# Substitutions in a nanobody against a Streptomyces recombinase

The target was a resolvase/invertase-type recombinase catalytic domain-containing protein from Streptomyces.

Target sequence: MRPPSGTPLAFIYDRCATDRKVILRLRLDACRAQAEELGWEIAGEWVDDGDNALTNDRRPAFDSMCDVMAEYGRARLVLCLVHDWDRIARDGIASSVLRRRVMLAGGHCETASGESDDHAPGALATPSVRVP

Starting nanobody, numbered sequentially along the chain: QVQLVESGGGLVQAGGSLRLSCAASGLTISSYALGWFRQAPGKEREFVAAITRVDITNYADSVKGRFTISRDNSKNTQYLQMNSLKPEDTAVYYCAAAKYISPDFEDEVDYWGQGTQVTVSS

In silico complex, binder last:
Amino acid sequence: MRPPSGTPLAFIYDRCATDRKVILRLRLDACRAQAEELGWEIAGEWVDDGDNALTNDRRPAFDSMCDVMAEYGRARLVLCLVHDWDRIARDGIASSVLRRRVMLAGGHCETASGESDDHAPGALATPSVRVP
Amino acid sequence: QVQLVESGGGLVQAGGSLRLSCAASGLTISSYALGWFRQAPGKEREFVAAITRVDITNYADSVKGRFTISRDNSKNTQYLQMNSLKPEDTAVYYCAAAKYISPDFEDEVDYWGQGTQVTVSS
């Protein structure tokens, strides 16, 4: 049984290396559309751009998103919604670390195509392997 | 007729504080994401802060820790508390309402206020 509200809070995350605003808009639109299709409430959008989008260890927007998720996750279902797993990280070890931070904040990660990591703690989604 | 009217701008010394208000009429703010943008002379308008329908906030890095967005649905008004002001904060500040308030896509804003001038002298 879900919390009294019954509506998950989707925290949309993206990272967008240097001046790729057209692609960023498309990815955010896809996340918004998925949340609307599933009846999720959108908590907000966090985007790491420029130099912050290029590293795995300096992600101020991701850090801020996790802090807010931890605050709301005590009472609400929270999840991190990304367009694709590369928005988190392309490197499998970095991806596992960042997804674990979302789990420690009380949530899990989903993609705009419906992939989810909430059933396999520690399982890594590489570009060639996804859980349907 | 929807109107968003900012107030509270003015001249302030560096290190000082101002509180901007944005009163709405013709819409019920509890149904919207709300935000603030600013435009300095000779620059493009930039995102400052947003608050969602569920009261989750987001801030531009340049103002994080100094500015606080809030809303009072009973007064149909949103606020921007600006502390530790710097000369770089000098701009016209615009309030906004939309389904989404995105740092990168101000063309998604449904309603804009007229703007209020904030000037921070050194």

Every structure and binding outcome here was computed rather than measured.

## Trial 1: Tyr100→Glu and Ser102→Val

We began in the binder's CDR3 loop with Tyr100→Glu and Ser102→Val, which together were predicted to impair binding severely. Tyr100 had rested against the target's Arg32 and Ile42 and hydrogen-bonded to its Glu36, while Ser102 had only grazed the surface. The variant could not be placed reliably. A negative charge near Glu36 may have been unwelcome, but neither substitution was tested alone.

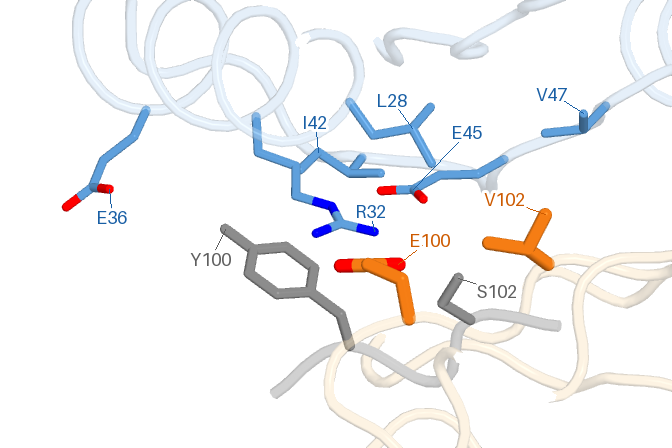
Tyr100→Glu and Ser102→Val, with old side chains gray, new ones orange, and target Leu28, Arg32, Glu36, Ile42, Glu45 and Val47 blue. In every panel, a dashed line is a polar contact in that particular model; the text follows the consensus of the predictions, so the two can differ.

## Trial 2: Asn58→Arg and Tyr100→Trp

Pairing Asn58→Arg in CDR2 with Tyr100→Trp left predicted binding about the same. Arginine kept the hydrogen bond to the backbone of target Glu45 and added packing against Trp46. Tryptophan lay against target Arg32, Glu36 and Ile42 without tyrosine's hydrogen bond, and binder Thr52 lost its packing with target Ala43. Perhaps gains and losses cancelled. The starting design remained the parent sequence.

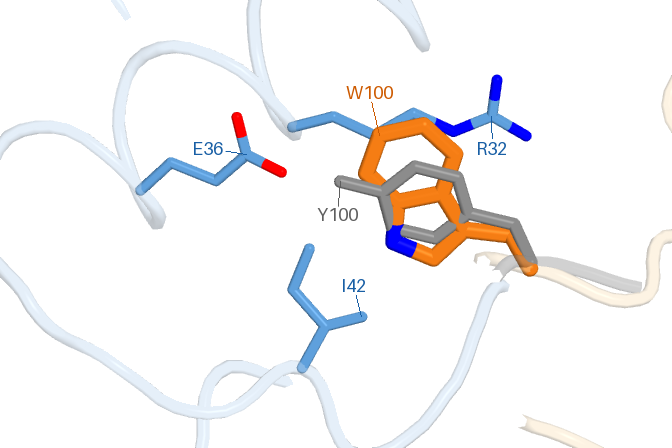
Tyr100→Trp beside target Arg32, Glu36 and Ile42.

## Trial 3: Thr52→Ser and Asp107→Tyr

Next came Thr52→Ser in CDR2 and Asp107→Tyr in CDR3, a combination predicted to impair binding. Thr52 had touched the target's Ala43, and Asp107 had formed a salt bridge with its Arg25. Losing either a methyl group or a charge could have mattered, but the modelled complex was too uncertain to say.

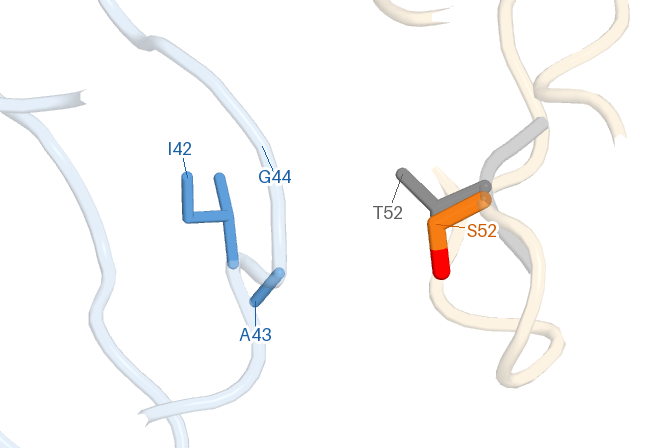
Thr52→Ser with target Ile42, Ala43 and Gly44.

## Trial 4: Asp107→Leu

On its own, Asp107→Leu was predicted to impair binding greatly. Leucine is roughly aspartate's size but cannot form the salt bridge to Arg25, on a target helix, and no dependable binding arrangement emerged. Both uncharged replacements had now appeared in poorer designs, suggesting that this position needed its negative charge.

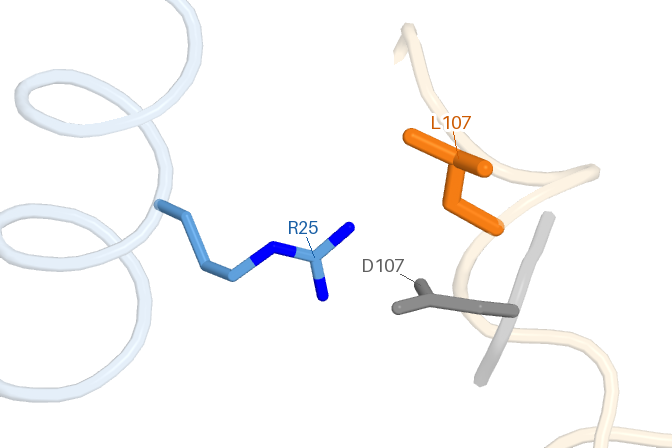
Asp107→Leu and target Arg25.

## Trial 5: Asp55→Ile

Back in CDR2, the prediction for Asp55→Ile was impaired binding. Aspartate had only brushed the target's Tyr72, whereas the isoleucine hydrogen-bonded to it through its own backbone. So a design could gain a bond and still fare worse, for reasons the contacts did not reveal.

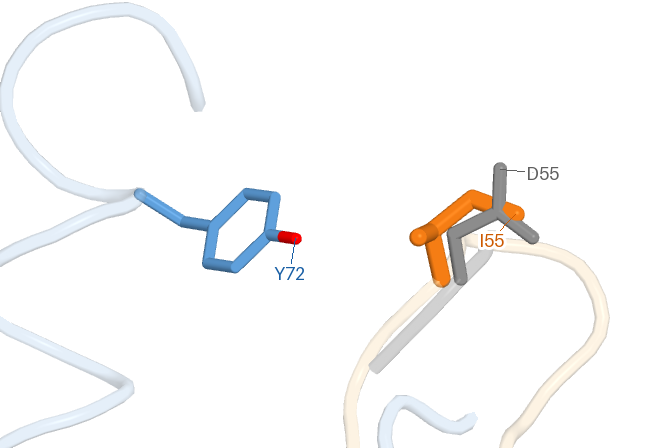
Asp55→Ile next to target Tyr72.

## Trial 6: Asp104→Tyr and Phe105→Asp

The neighboring CDR3 substitutions Asp104→Tyr and Phe105→Asp were predicted to impair binding. Position 104 gave up target Lys21 and Leu24 to lie against Val47 and hydrogen-bond to its backbone. Phe105 had spread across target Lys21, Leu24, Arg25 and Leu28, while aspartate offered only a salt bridge to Arg25. That charge pair may have been poor compensation for a ring covering the helix face.

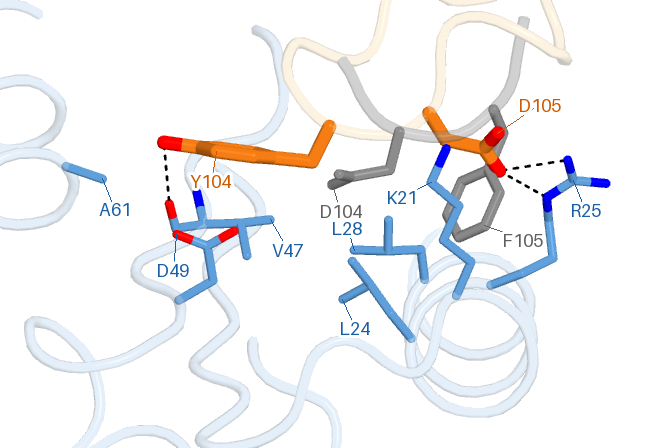
Asp104→Tyr and Phe105→Asp among target Lys21, Leu24, Arg25, Leu28, Val47 and Asp49.

## Trial 7: Asn58→Gln and Asp104→Tyr

Still on the starting design, Asn58→Gln with Asp104→Tyr was predicted to improve binding. The longer Gln58 kept the bond to the backbone of target Glu45 and also reached Trp46. Asp104 had formed a salt bridge with target Lys21, but sat near the similarly charged Asp49. Tyrosine instead nestled against target Leu24 and Val47 and hydrogen-bonded to the Val47 backbone.

Added packing and relief of repulsion could both have helped, and the contrast with trial 6 cast suspicion on Phe105→Asp. Gln58 and Tyr104 both entered the parent sequence.

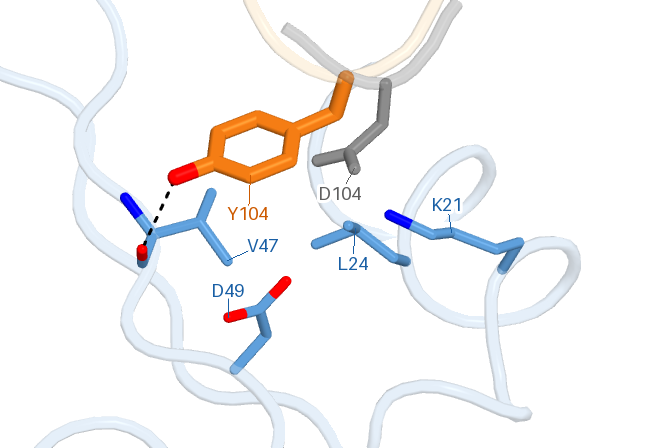
Asp104→Tyr with target Lys21, Leu24, Val47 and Asp49.

## Trial 8: Thr52→Val

Thr52→Val made little difference to predicted binding. Valine, similar in shape to threonine, kept the contact with target Ala43, and binder Val54 picked up target Leu9. The hydroxyl seemed dispensable here, but the parent sequence retained threonine.

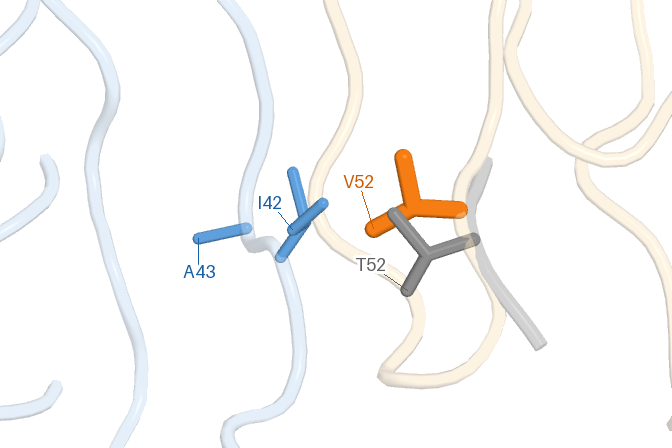
Thr52→Val beside target Ile42 and Ala43.

## Trial 9: Tyr100→Asn and Tyr104→Gln

With Tyr100→Asn and Tyr104→Gln, predicted binding held about level. Asn100 exchanged tyrosine's contacts for a hydrogen bond to target Glu45, and binder Ser102 gained one to target Arg32. Gln104 still leaned on target Leu24 and Val47, though without the backbone bond. The new polar contacts may have offset the losses, and neither substitution was kept.

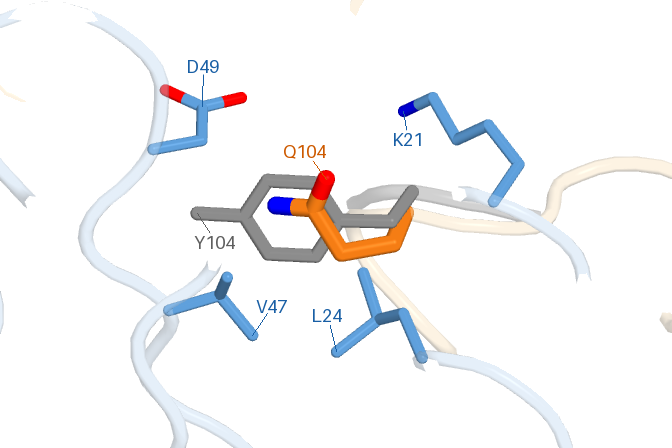
Tyr104→Gln near target Lys21, Leu24, Val47 and Asp49.

## Trial 10: Tyr104→Ile

Tyr104→Ile was predicted neither to improve nor to impair binding appreciably. Isoleucine kept the packing with target Val47 but lost Leu24 and the backbone hydrogen bond. Reaching this nonpolar patch apparently mattered more than making that bond. Tyrosine stayed.

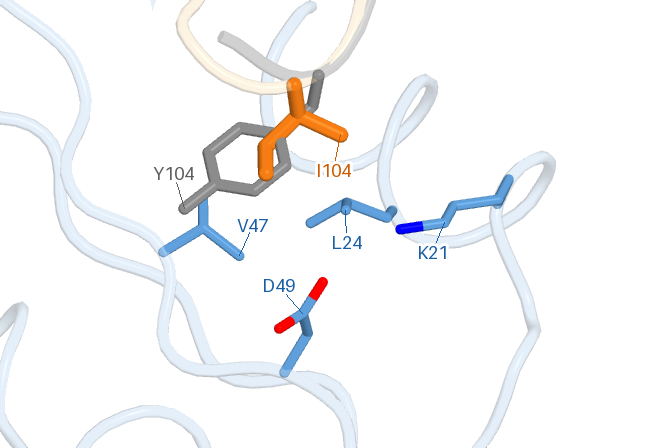
Tyr104→Ile with target Lys21, Leu24, Val47 and Asp49.

## Trial 11: Tyr100→His

The single substitution Tyr100→His was predicted to improve binding, and it joined the parent sequence. Histidine stayed against target Arg32 while giving up Ile42 and the hydrogen bond to Glu36. A smaller polar ring may have suited these charged surroundings, although the contacts alone did not account for the gain.

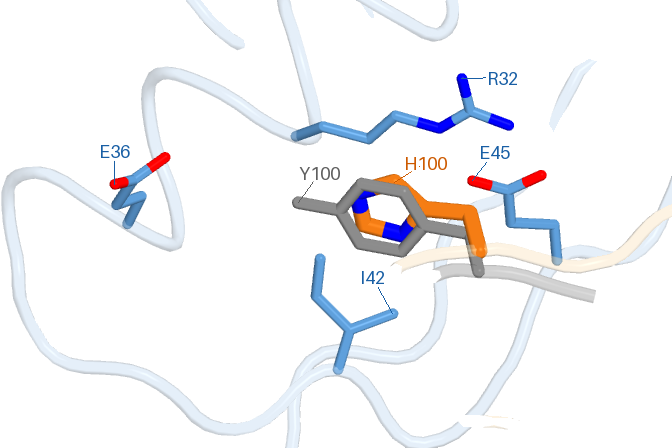
Tyr100→His among target Arg32, Glu36, Ile42 and Glu45.

## Trial 12: Ile56→Val

In CDR2, Ile56→Val was predicted to impair binding. Isoleucine had occupied a hydrophobic patch formed by target Phe11, Ala43, Trp46, Val68 and Tyr72. Valine, a carbon smaller, retained Ala43 and Tyr72 and found Leu9, but lost the rest. Nearby contacts shifted too, with binder Thr52 losing a hydrogen bond to the Ala43 backbone. Poorer filling of the patch was a plausible cause.

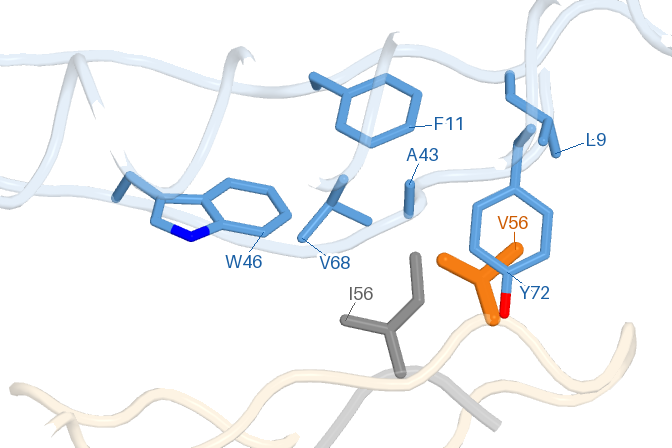
Ile56→Val with target Leu9, Phe11, Ala43, Trp46, Val68 and Tyr72.

## Trial 13: Asp55→Asn

Predicted binding was essentially unchanged by Asp55→Asn, which was not carried forward. Both residues merely skimmed target Tyr72. Since the charge appeared unnecessary, isoleucine's earlier cost may have come from its branched shape or nonpolar character.

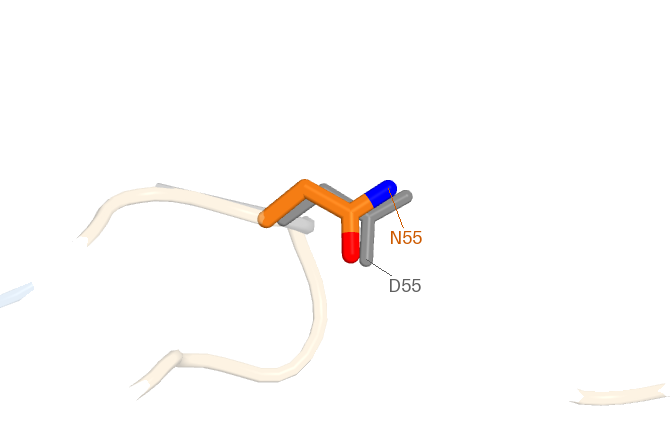
Asp55→Asn, with no target residue near enough to be drawn.

## Trial 14: Ile56→Arg

For Ile56→Arg, the prediction was sharply impaired binding. Where isoleucine had fitted among target Phe11, Trp46 and their neighbors, the arginine variant yielded no trustworthy complex. Burying a long, charged side chain in a nonpolar site is costly, and that was the likely difficulty.

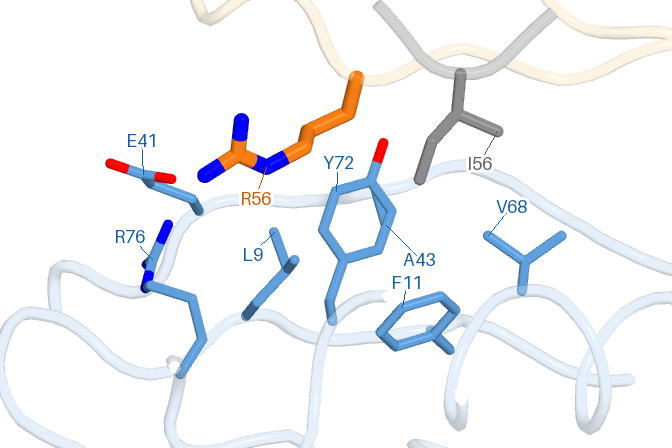
Ile56→Arg amid target Leu9, Phe11, Glu41, Ala43, Val68, Tyr72 and Arg76.

## Trial 15: Pro103→Arg

In CDR3, Pro103→Arg was predicted to improve binding. Neither residue made a lasting contact with the target. Elsewhere, binder Tyr104 gained packing with target Asp49, and the intermittent contact of binder Gln58 with target Trp46 returned, while binder Val54 lost a backbone bond to target Tyr72. Removing proline's constraint may have let the loop settle differently, or the added charge may have acted at a distance. Arg103 became part of the parent sequence.

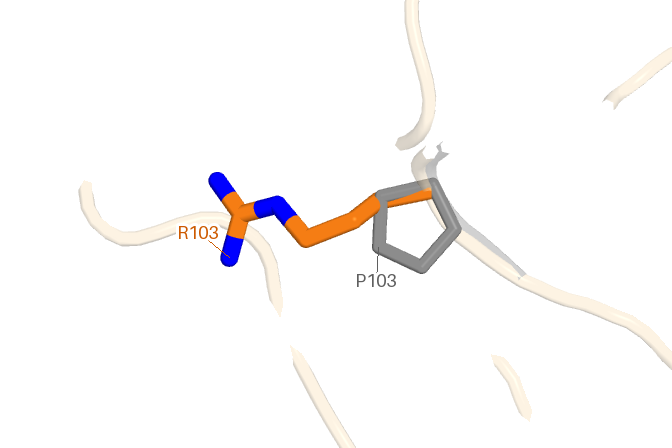
Pro103→Arg, with no target residue within drawing range.

## Trial 16: Ile56→Val

Repeated with Arg103 in place, Ile56→Val left predicted binding about the same. This time valine held target Ala43, Trp46, Val68 and Tyr72, losing only Phe11, and binder Val54 regained its backbone bond to Tyr72. The cost of a substitution thus seemed to depend on the rest of the binder. Isoleucine was retained.

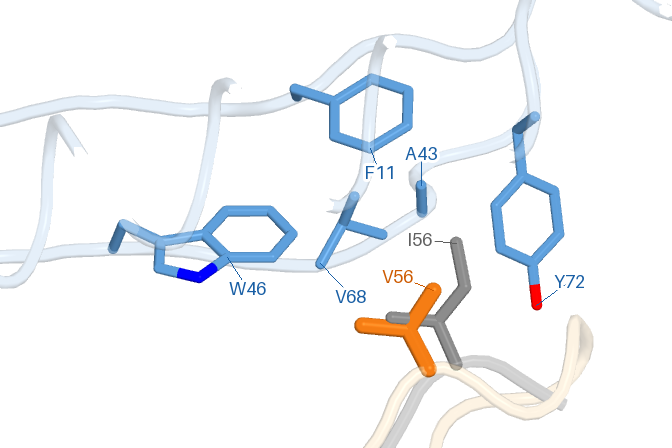
Ile56→Val beside target Phe11, Ala43, Trp46, Val68 and Tyr72.

## Trial 17: Tyr104→Ala

Tyr104→Ala was predicted to impair binding severely. In this parent sequence, tyrosine lay against target Lys21, Leu24, Val47 and Asp49 and hydrogen-bonded to Asp49. Alanine scarcely reached Lys21 and Leu24, and a contact gained between binder Phe105 and target Leu28 did not compensate. Given the earlier tolerance of isoleucine and glutamine, alanine was probably too short.

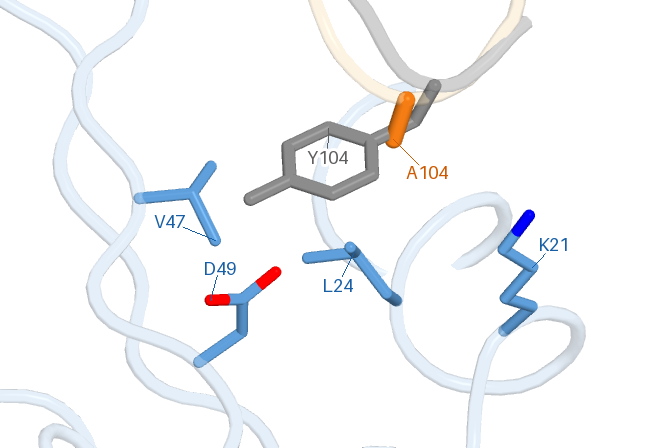
Tyr104→Ala near target Lys21, Leu24, Val47 and Asp49.

## Trial 18: Phe105→His

Phe105→His was predicted to impair binding. Phenylalanine had covered target Lys21, Leu24 and Arg25. Histidine instead sat against Arg25 and Arg32 and hydrogen-bonded to Arg25, Asp29 and Glu45, while contacts shifted in both binder loops. As with aspartate at this position, polar bonds apparently could not replace nonpolar packing around Leu24.

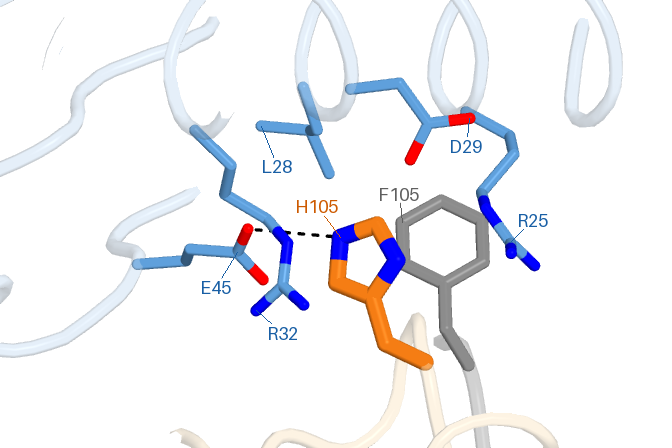
Phe105→His, with the old binder laid onto the new pose, beside target Arg25, Leu28, Asp29, Arg32 and Glu45.

## The resulting design and what the target favored

The best design came from trial 15 and carried Asn58→Gln, Tyr100→His, Pro103→Arg and Asp104→Tyr. Together, these were predicted to improve binding greatly over the start, with a confidently modelled interface.

Final sequence: QVQLVESGGGLVQAGGSLRLSCAASGLTISSYALGWFRQAPGKEREFVAAITRVDITQYADSVKGRFTISRDNSKNTQYLQMNSLKPEDTAVYYCAAAKHISRYFEDEVDYWGQGTQVTVSS

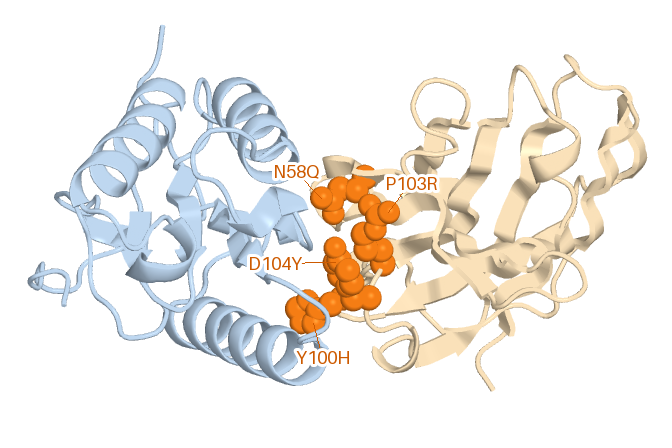
The whole final complex, with the target pale blue, the binder pale orange and side chains that differ from the start as orange spheres.

So what did this target want from a binder? In CDR2, the predictions favored a branched hydrophobic residue at 56, most dependably isoleucine, on the patch around target Phe11, Trp46 and Val68. Beside it, binder Thr52 and Gln58 hydrogen-bonded to the target's backbone.

In CDR3, they favored histidine at 100 against target Arg32, arginine over proline at 103, an uncharged side chain at 104 large enough to reach target Val47, and phenylalanine at 105 along the helix. They also favored an acid at 107 facing target Arg25. The other salt bridges, from binder Arg53 to target Glu41, Lys99 to Glu36, and Glu108 to Arg25 and Arg32, remained but were never probed.

The predictions argued against arginine at binder position 56, isoleucine at 55, a tiny residue at 104, polar replacements at 105 and loss of the charge at 107. New hydrogen bonds alone were a poor guide to predicted binding, especially when they came at the expense of hydrophobic packing.